# Designing a nanobody against a DUF1059 domain-containing protein

Target, a DUF1059 domain-containing protein from a Deltaproteobacteria bacterium: MMVKFLVSCRACQRPVMLTARISDPELAELREHLRTAHPAMRLPPSPGVEETLQYFRVEPESGLHEAA

Starting nanobody (both chains are numbered sequentially): QVQLQQSGGGLVQAGGSLRLSCAASGRTFRTLLIGWFRQAPGKEREFVGGIIFILDRTTYADSVRGRFTISRDDAKATVYLQMNSLKPEDTAVYYCATASGSILSLDLSDMDIWGQGTQVTVSS

Structure prediction before any mutation:
Amino acid sequence: MMVKFLVSCRACQRPVMLTARISDPELAELREHLRTAHPAMRLPPSPGVEETLQYFRVEPESGLHEAA
Amino acid sequence: QVQLQQSGGGLVQAGGSLRLSCAASGRTFRTLLIGWFRQAPGKEREFVGGIIFILDRTTYADSVRGRFTISRDDAKATVYLQMNSLKPEDTAVYYCATASGSILSLDLSDMDIWGQGTQVTVSS
């Protein structure tokens, strides 16, 4: 059984990823979304986990369908 | 380095309640979450529930949802697992665990810091 996180952008409401793990590669993808989709946003030069995730809604989604 | 110290297990009759504790000590890294897992004899360790501090969220395996509740006491650096309406099928060694570093995951394979385990026995 695997807990996944549904990560949606608060600025554009788009789901960006559904993942069991948020580590450095996932954080980089989220930062890239903000940089390319929302260039008017200004992030610190090296945003941490909390600084990055404040722009996203993160929902732990146990019981999500694995086949989707 | 972080150490997780568990307490609160024991023997209880079906329908009863127990509260397990998981106290963090020696922390030099920010802990993003605590997961609870259990292992019955001869079976694989399985996810029970977790608390994600950064999100202020809890989540539970379907088999315990509505019966188990996770809470925290930040002043004591302690997480609790309240287990109500216990069934014989809940008999297991219960573990709390977390990942070091900046990994947000409740997957068993990402856990590298484990409590020592607490036996819970539910008699019929």

All the structures and outcomes here are model predictions, and none is an experimental result.

## CDR3 at target R21 and I22, with edits in neighboring loops

Round 1. Consider G101->R, I103->T, D110->A and M111->L, which together are predicted to make binding far worse. In the parent sequence, meaning the best design so far, binder I103 and D110 both lie against target R21, and D110 forms a salt bridge with it. Binder G101 and M111 make no lasting contact. The variant cannot be placed reliably on the target. Losing the charge pair may contribute, but the four edits can't be separated.

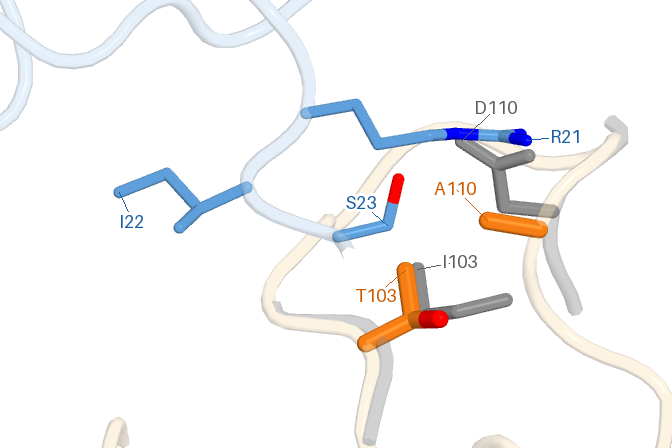
I103->T and D110->A near target R21, I22 and S23, with old side chains in gray, new ones in orange and target residues in blue. The close-ups each come from a single predicted structure, whose polar contacts are dashed; the description keeps to bonds found in a majority of the models.

Round 2. Assuming the binder acquires R30->N and S105->V, the complex is expected to be much less stable. Binder R30, in CDR1, only grazes target E50, while binder S105 rests against target R21. The variant has no dependable pose. Asparagine removes a positive charge near an acid, and valine puts a branched, greasy group where a small hydroxyl was, so either could matter.

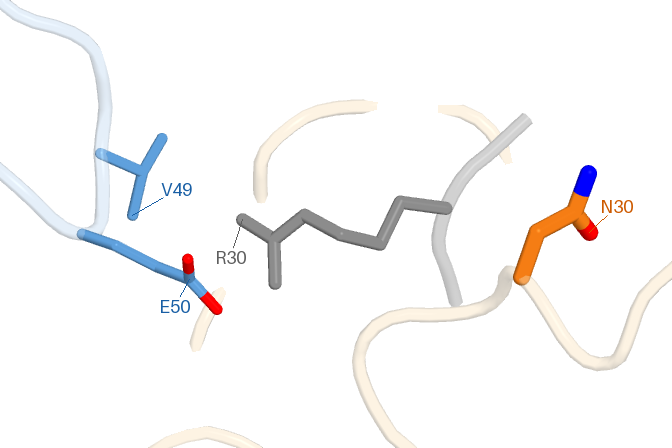
R30->N near target V49 and E50, overlaid on the earlier design's pose.

Round 3. Predicted binding with R30->K and S105->N worsens sharply, again without a well-defined complex. Lysine keeps the charge near target E50, and asparagine keeps a polar group by target R21, so preserving the general chemistry isn't enough. Perhaps binder position 105 has room only for something small, though position 30 changes both times too.

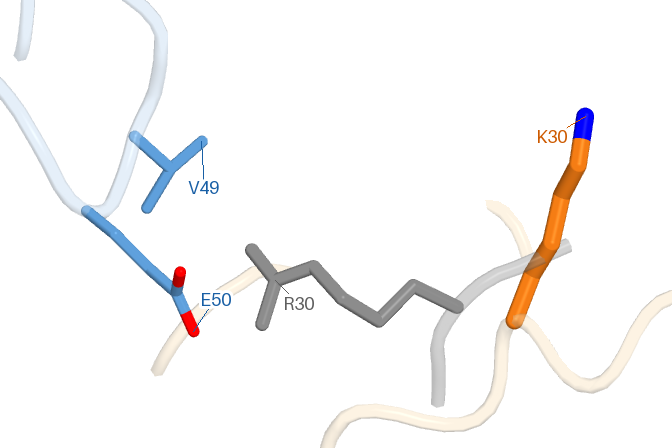
R30->K near target V49 and E50, overlaid on the earlier design's pose.

Round 4. Under L104->F and L106->F, modelled binding is far worse. Binder L104 nestles against target F5 and I22 and makes a backbone-to-backbone hydrogen bond with I22, while binder L106 covers target V3. The model can't settle on a placement for the variant. Two rigid rings may be more than this hydrophobic patch can accommodate at once.

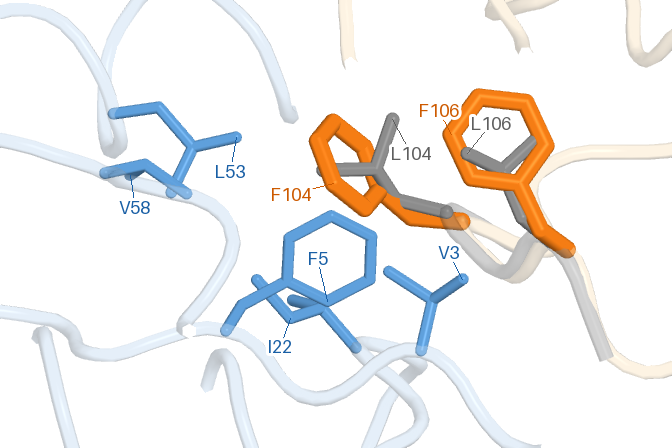
L104->F and L106->F with target V3, F5, I22, L53 and V58.

Round 5. The binder with R30->E and L104->G is a much weaker predicted hit than the parent sequence, and its position on the target is uncertain. Glycine removes the side chain that meets target F5 and I22, and probably loosens the backbone that bonds to I22. Glutamate also brings a like charge toward target E50.

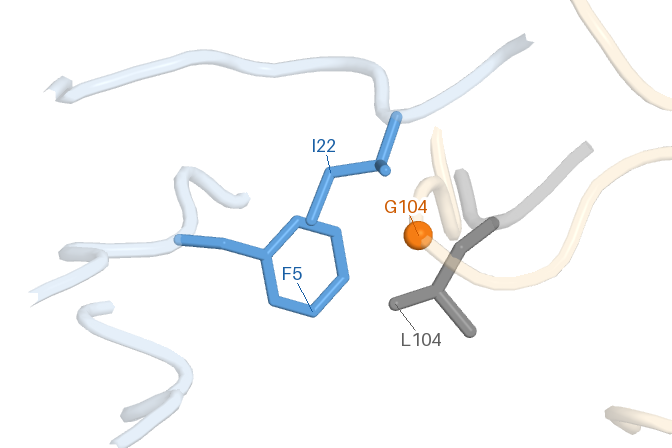
L104->G near target F5 and I22, overlaid on the earlier design's pose.

Round 6. Consider L55->Y and L104->I, a pair expected to weaken binding greatly. Binder L55, in CDR2, sits on target V58, and tyrosine is considerably bulkier. Isoleucine retains the hydrophobic character that suits target F5 and I22, but branches closer to the backbone. With no trustworthy pose to inspect, neither edit can be singled out.

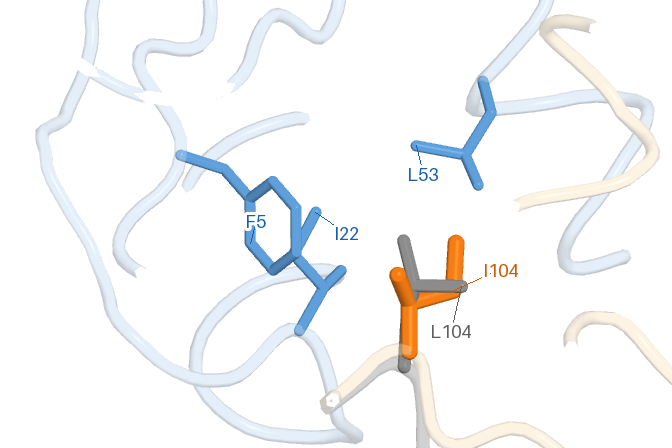
L104->I with target F5, I22 and L53.

Round 7. Assuming the binder acquires L108->I and D110->A, the modelled complex is less stable. Binder position 108 stays clear of the target with either residue, while A110 gives up both the contact and the salt bridge with target R21. Elsewhere, binder Y60 reaches target H65 and binder F47 leaves target M1. The missing charge pair is the likeliest cause. Nothing has been carried forward so far.

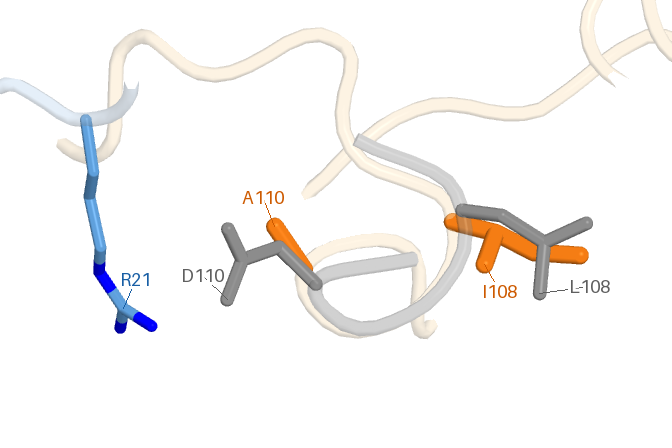
D110->A and L108->I near target R21.

## CDR2 along the target strand and CDR3 near S23

Round 8. Computed binding with R57->K and A99->P improves. Binder R57 touches target P60; the lysine keeps that contact and adds a salt bridge to target E59, an acid on the same strand. Binder position 99 has no persistent contact before or after, though proline could stiffen the base of CDR3. Either edit might account for the gain, and both enter the parent sequence.

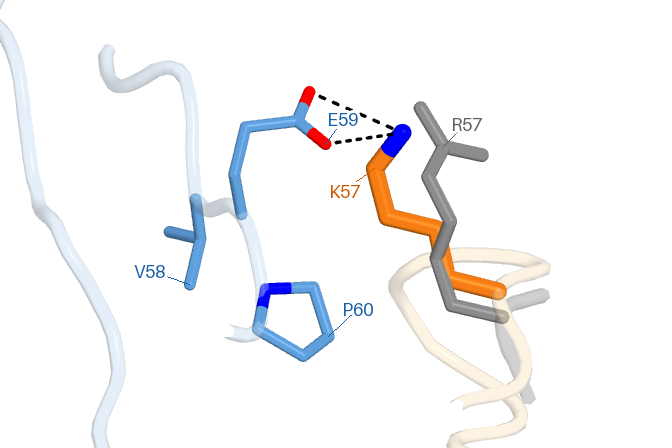
R57->K beside target V58, E59 and P60.

Round 9. Under T58->S and I103->H, predicted binding is worse, and the parent sequence stays as it is. Binder I103 only brushes target R21, I22 and S23, whereas histidine settles against S23. Binder position 58 makes no sustained contact as threonine or serine. The contacts don't explain the decline.

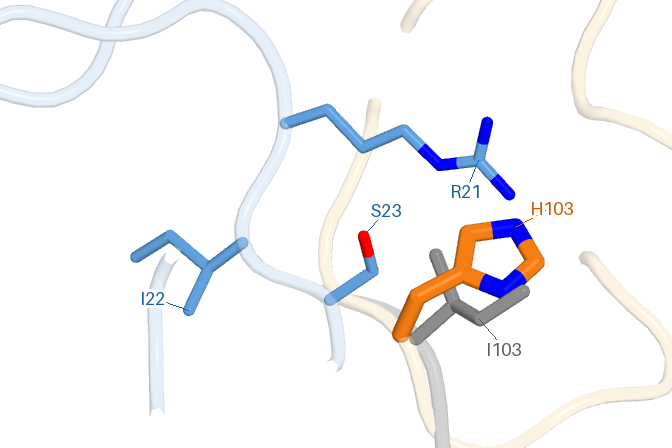
I103->H beside target R21, I22 and S23.

Round 10. The binder with I103->N, L104->V, S105->L and L106->T is a far weaker predicted hit than the parent sequence. This rewrites the stretch of CDR3 that runs across target R21, I22, F5 and V3, and no reliable complex emerges. Both binder leucines shrink, one turning polar, while the small serine becomes bulky. The segment probably no longer matches the surface beneath it.

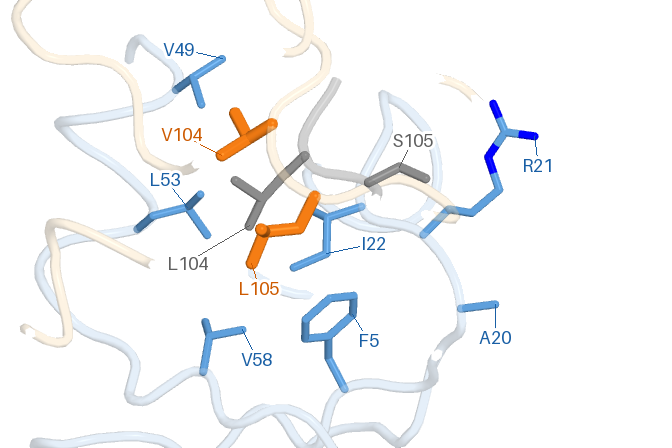
L104->V and S105->L with target F5, A20, R21, I22, V49, L53 and V58.

Round 11. Consider L55->G and I103->H, which are predicted to improve binding. Binder H103 again trades the isoleucine's glancing contacts for a firmer one with target S23, and G55 gives up the leucine's contact with target V58. Binder L32 now meets target E50 and binder I54 meets target L53, while the salt bridge from binder K57 to target E59 disappears.

Glycine may let CDR2 settle differently. The same histidine is part of the decline in round 9, so its partner edit or the combination evidently matters. Both edits are carried forward.

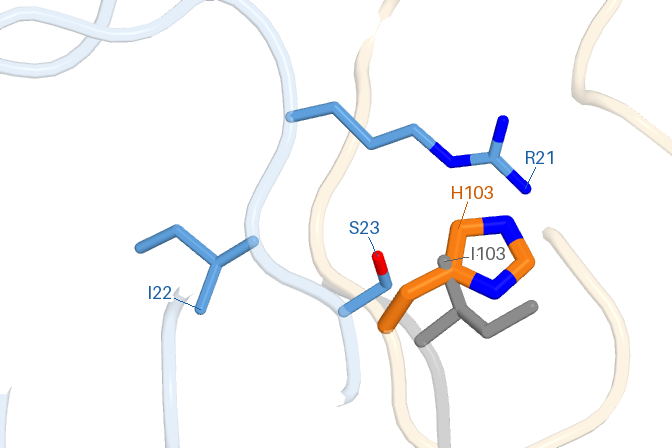
I103->H with target R21, I22 and S23.

## CDR loops facing the target helices

Round 12. Assuming the binder acquires S102->H and L104->I, the complex is expected to be about as stable as before, so the parent sequence is retained. Binder H102 keeps the serine's contact with target V49 and adds a hydrogen bond to target D24. Binder I104 preserves the leucine's contacts with target F5 and I22, including the backbone bond. Binder R30 gains a salt bridge to target E50, while binder I52 loses target P60.

Extra polar contacts bring no clear gain here. Isoleucine can fit at 104, which suggests that the drop in round 6 involves the tyrosine or that earlier background.

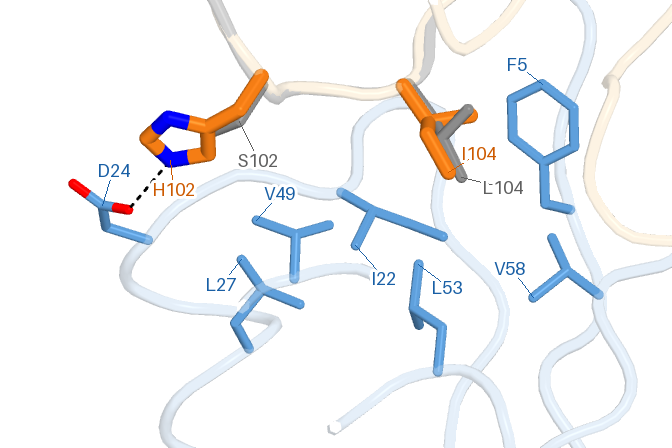
L104->I and S102->H with target F5, I22, D24, L27, V49, L53 and V58.

Round 13. Predicted binding with L32->K and L104->F worsens. Binder F104 retains the contacts with target F5 and I22, backbone bond included, and extends to target L53 and V58. Binder position 32 moves from target E50 to V49, so the new lysine forms no salt bridge. Meanwhile, binder S102 loses target V49 and binder H103 loses target S23. The ring may fill more space at the cost of displacing its neighbors, or the lysine may be poorly suited to a valine surface.

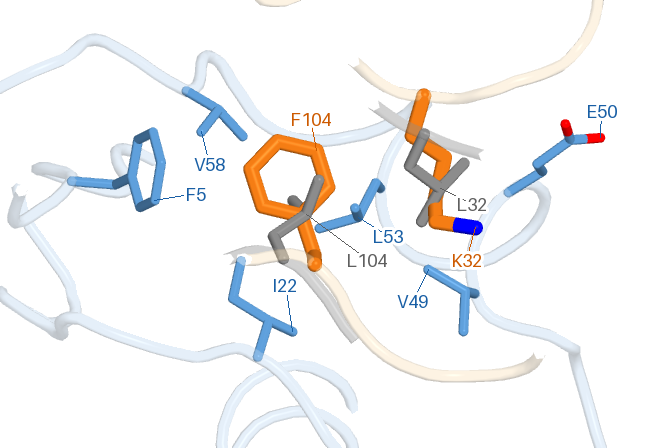
L104->F and L32->K with target F5, I22, V49, E50, L53 and V58.

Round 14. Under I52->K, I54->P, S102->D and L104->N, computed binding is far worse, and the pose is unresolved. In the parent sequence, binder I52 lies on target F5 and P60, I54 on L53, S102 on V49, and L104 on F5 and I22. These partners are all nonpolar, so burying charges or an amide against them is probably costly. Proline may also distort CDR2.

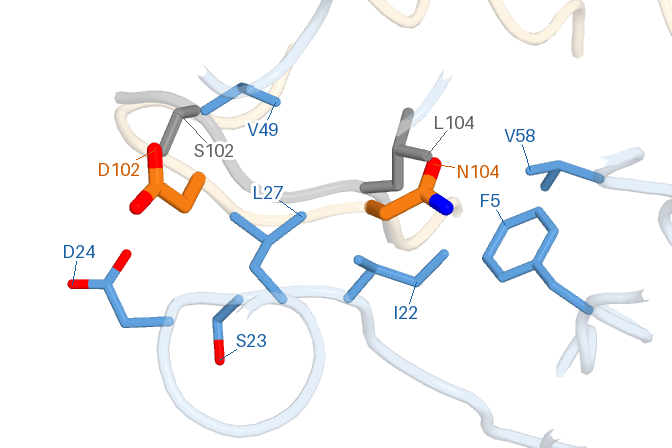
L104->N and S102->D near target F5, I22, S23, D24, L27, V49 and V58, overlaid on the earlier design's pose.

Round 15. The binder with L33->S, T58->S, S100->T and G101->R is a stronger predicted hit than the parent sequence, and all four edits are kept. Their direct contacts are minimal: binder positions 33 and 100 stay off the target, 58 skims target P60 as before, and R101 just reaches target S23.

The pose shifts, however. Binder I52 and I54 gain target V58, binder S102 moves from target V49 to S23, and binder L32 leaves target E50. The benefit probably comes from reseating the loops, with no single edit identifiable as the cause. T58->S and G101->R also appear in weaker variants, so context seems important.

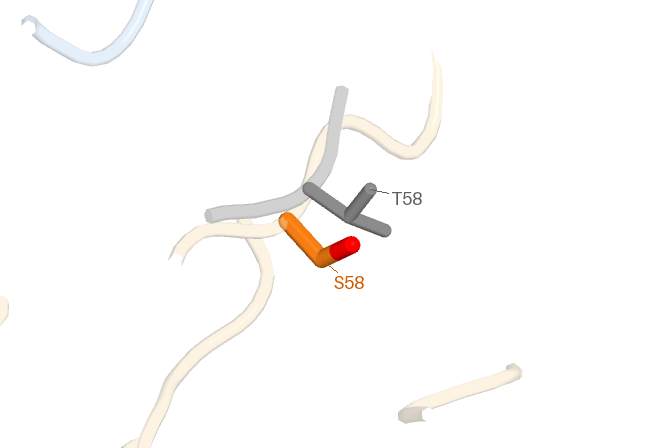
T58->S, with no target residue near enough to be drawn.

## Contacts around target E59, D24, F5 and R21

Round 16. Consider the reversions K57->R and H103->I, which are expected to worsen binding. By now, binder H103 touches target S23, L27 and V49, hydrogen-bonds to D24, and pairs its backbone with I22. Isoleucine keeps the backbone bond and the L27 and V49 contacts but loses S23 and D24, and binder S102 also leaves S23.

The binder's R57 still touches target E59 and P60, but comes close to the target's own R57. Both the lost polar contacts and this like-charge approach plausibly hurt, and neither edit is kept.

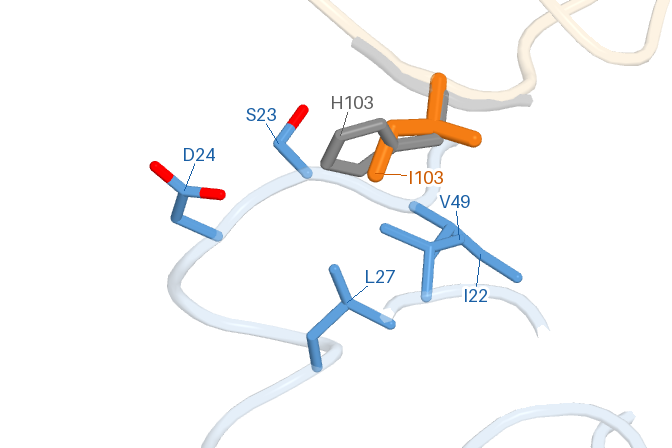
H103->I with target I22, S23, D24, L27 and V49.

Round 17. Assuming the binder acquires I52->N and D110->Y, the predicted complex is much less stable, with no credible placement. Asparagine puts a polar amide where binder I52 covers target F5 and V58, and tyrosine cannot reproduce the salt bridge from binder D110 to target R21. Both echo earlier losses at these positions, though their shares are unknown.

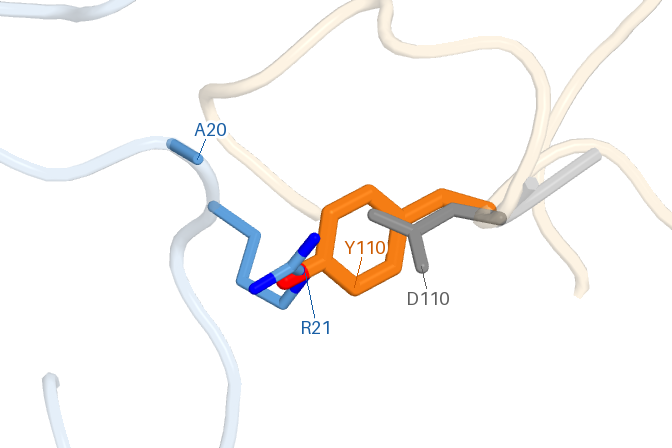
D110->Y near target A20 and R21, overlaid on the earlier design's pose.

## The assembled interface

The best design overall comes from round 15. It carries L33->S, L55->G, R57->K, T58->S, A99->P, S100->T, G101->R and I103->H, and is predicted to bind far better than the starting nanobody, in a confidently modelled pose.

Final sequence: QVQLQQSGGGLVQAGGSLRLSCAASGRTFRTLSIGWFRQAPGKEREFVGGIIFIGDKSTYADSVRGRFTISRDDAKATVYLQMNSLKPEDTAVYYCATPTRSHLSLDLSDMDIWGQGTQVTVSS

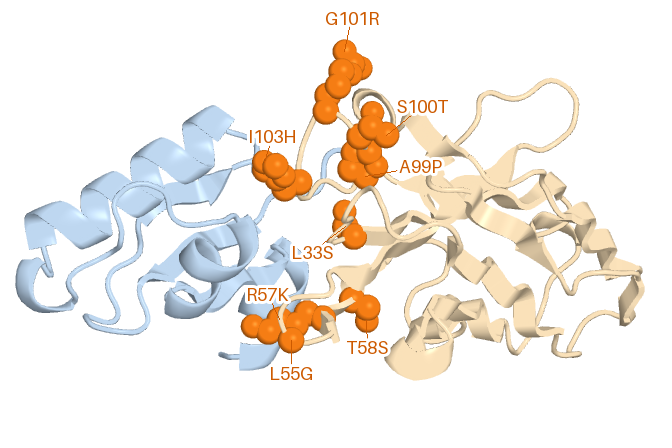
The whole final complex, with the target in pale blue, the binder in pale orange and side chains that differ from the start as orange spheres.

The predictions favor hydrophobic cover for target V3, F5, I22, L53 and V58, supplied by binder I52, I54, L104 and L106, with binder F47 and T59 helping at V3. Position 104 seems to suit a medium aliphatic side chain, leucine or, in one background, isoleucine. The backbones of binder 103 and 104 pair with target I22.

Around that patch, the predictions favor an acid at binder 110, which joins D107 in salt bridges to target R21, and a small serine at 105. In the final pose they also favor histidine at 103, facing target S23 and D24, together with lysine at 57 beside target E59 and P60.

They disfavor removing the acid at 110, putting polar or charged residues on the hydrophobic patch, and adding aromatic bulk at 104 and 106. Every round combines edits, so these preferences are inferences, and positions that hardly touch the target can still matter, probably by changing how the loops sit.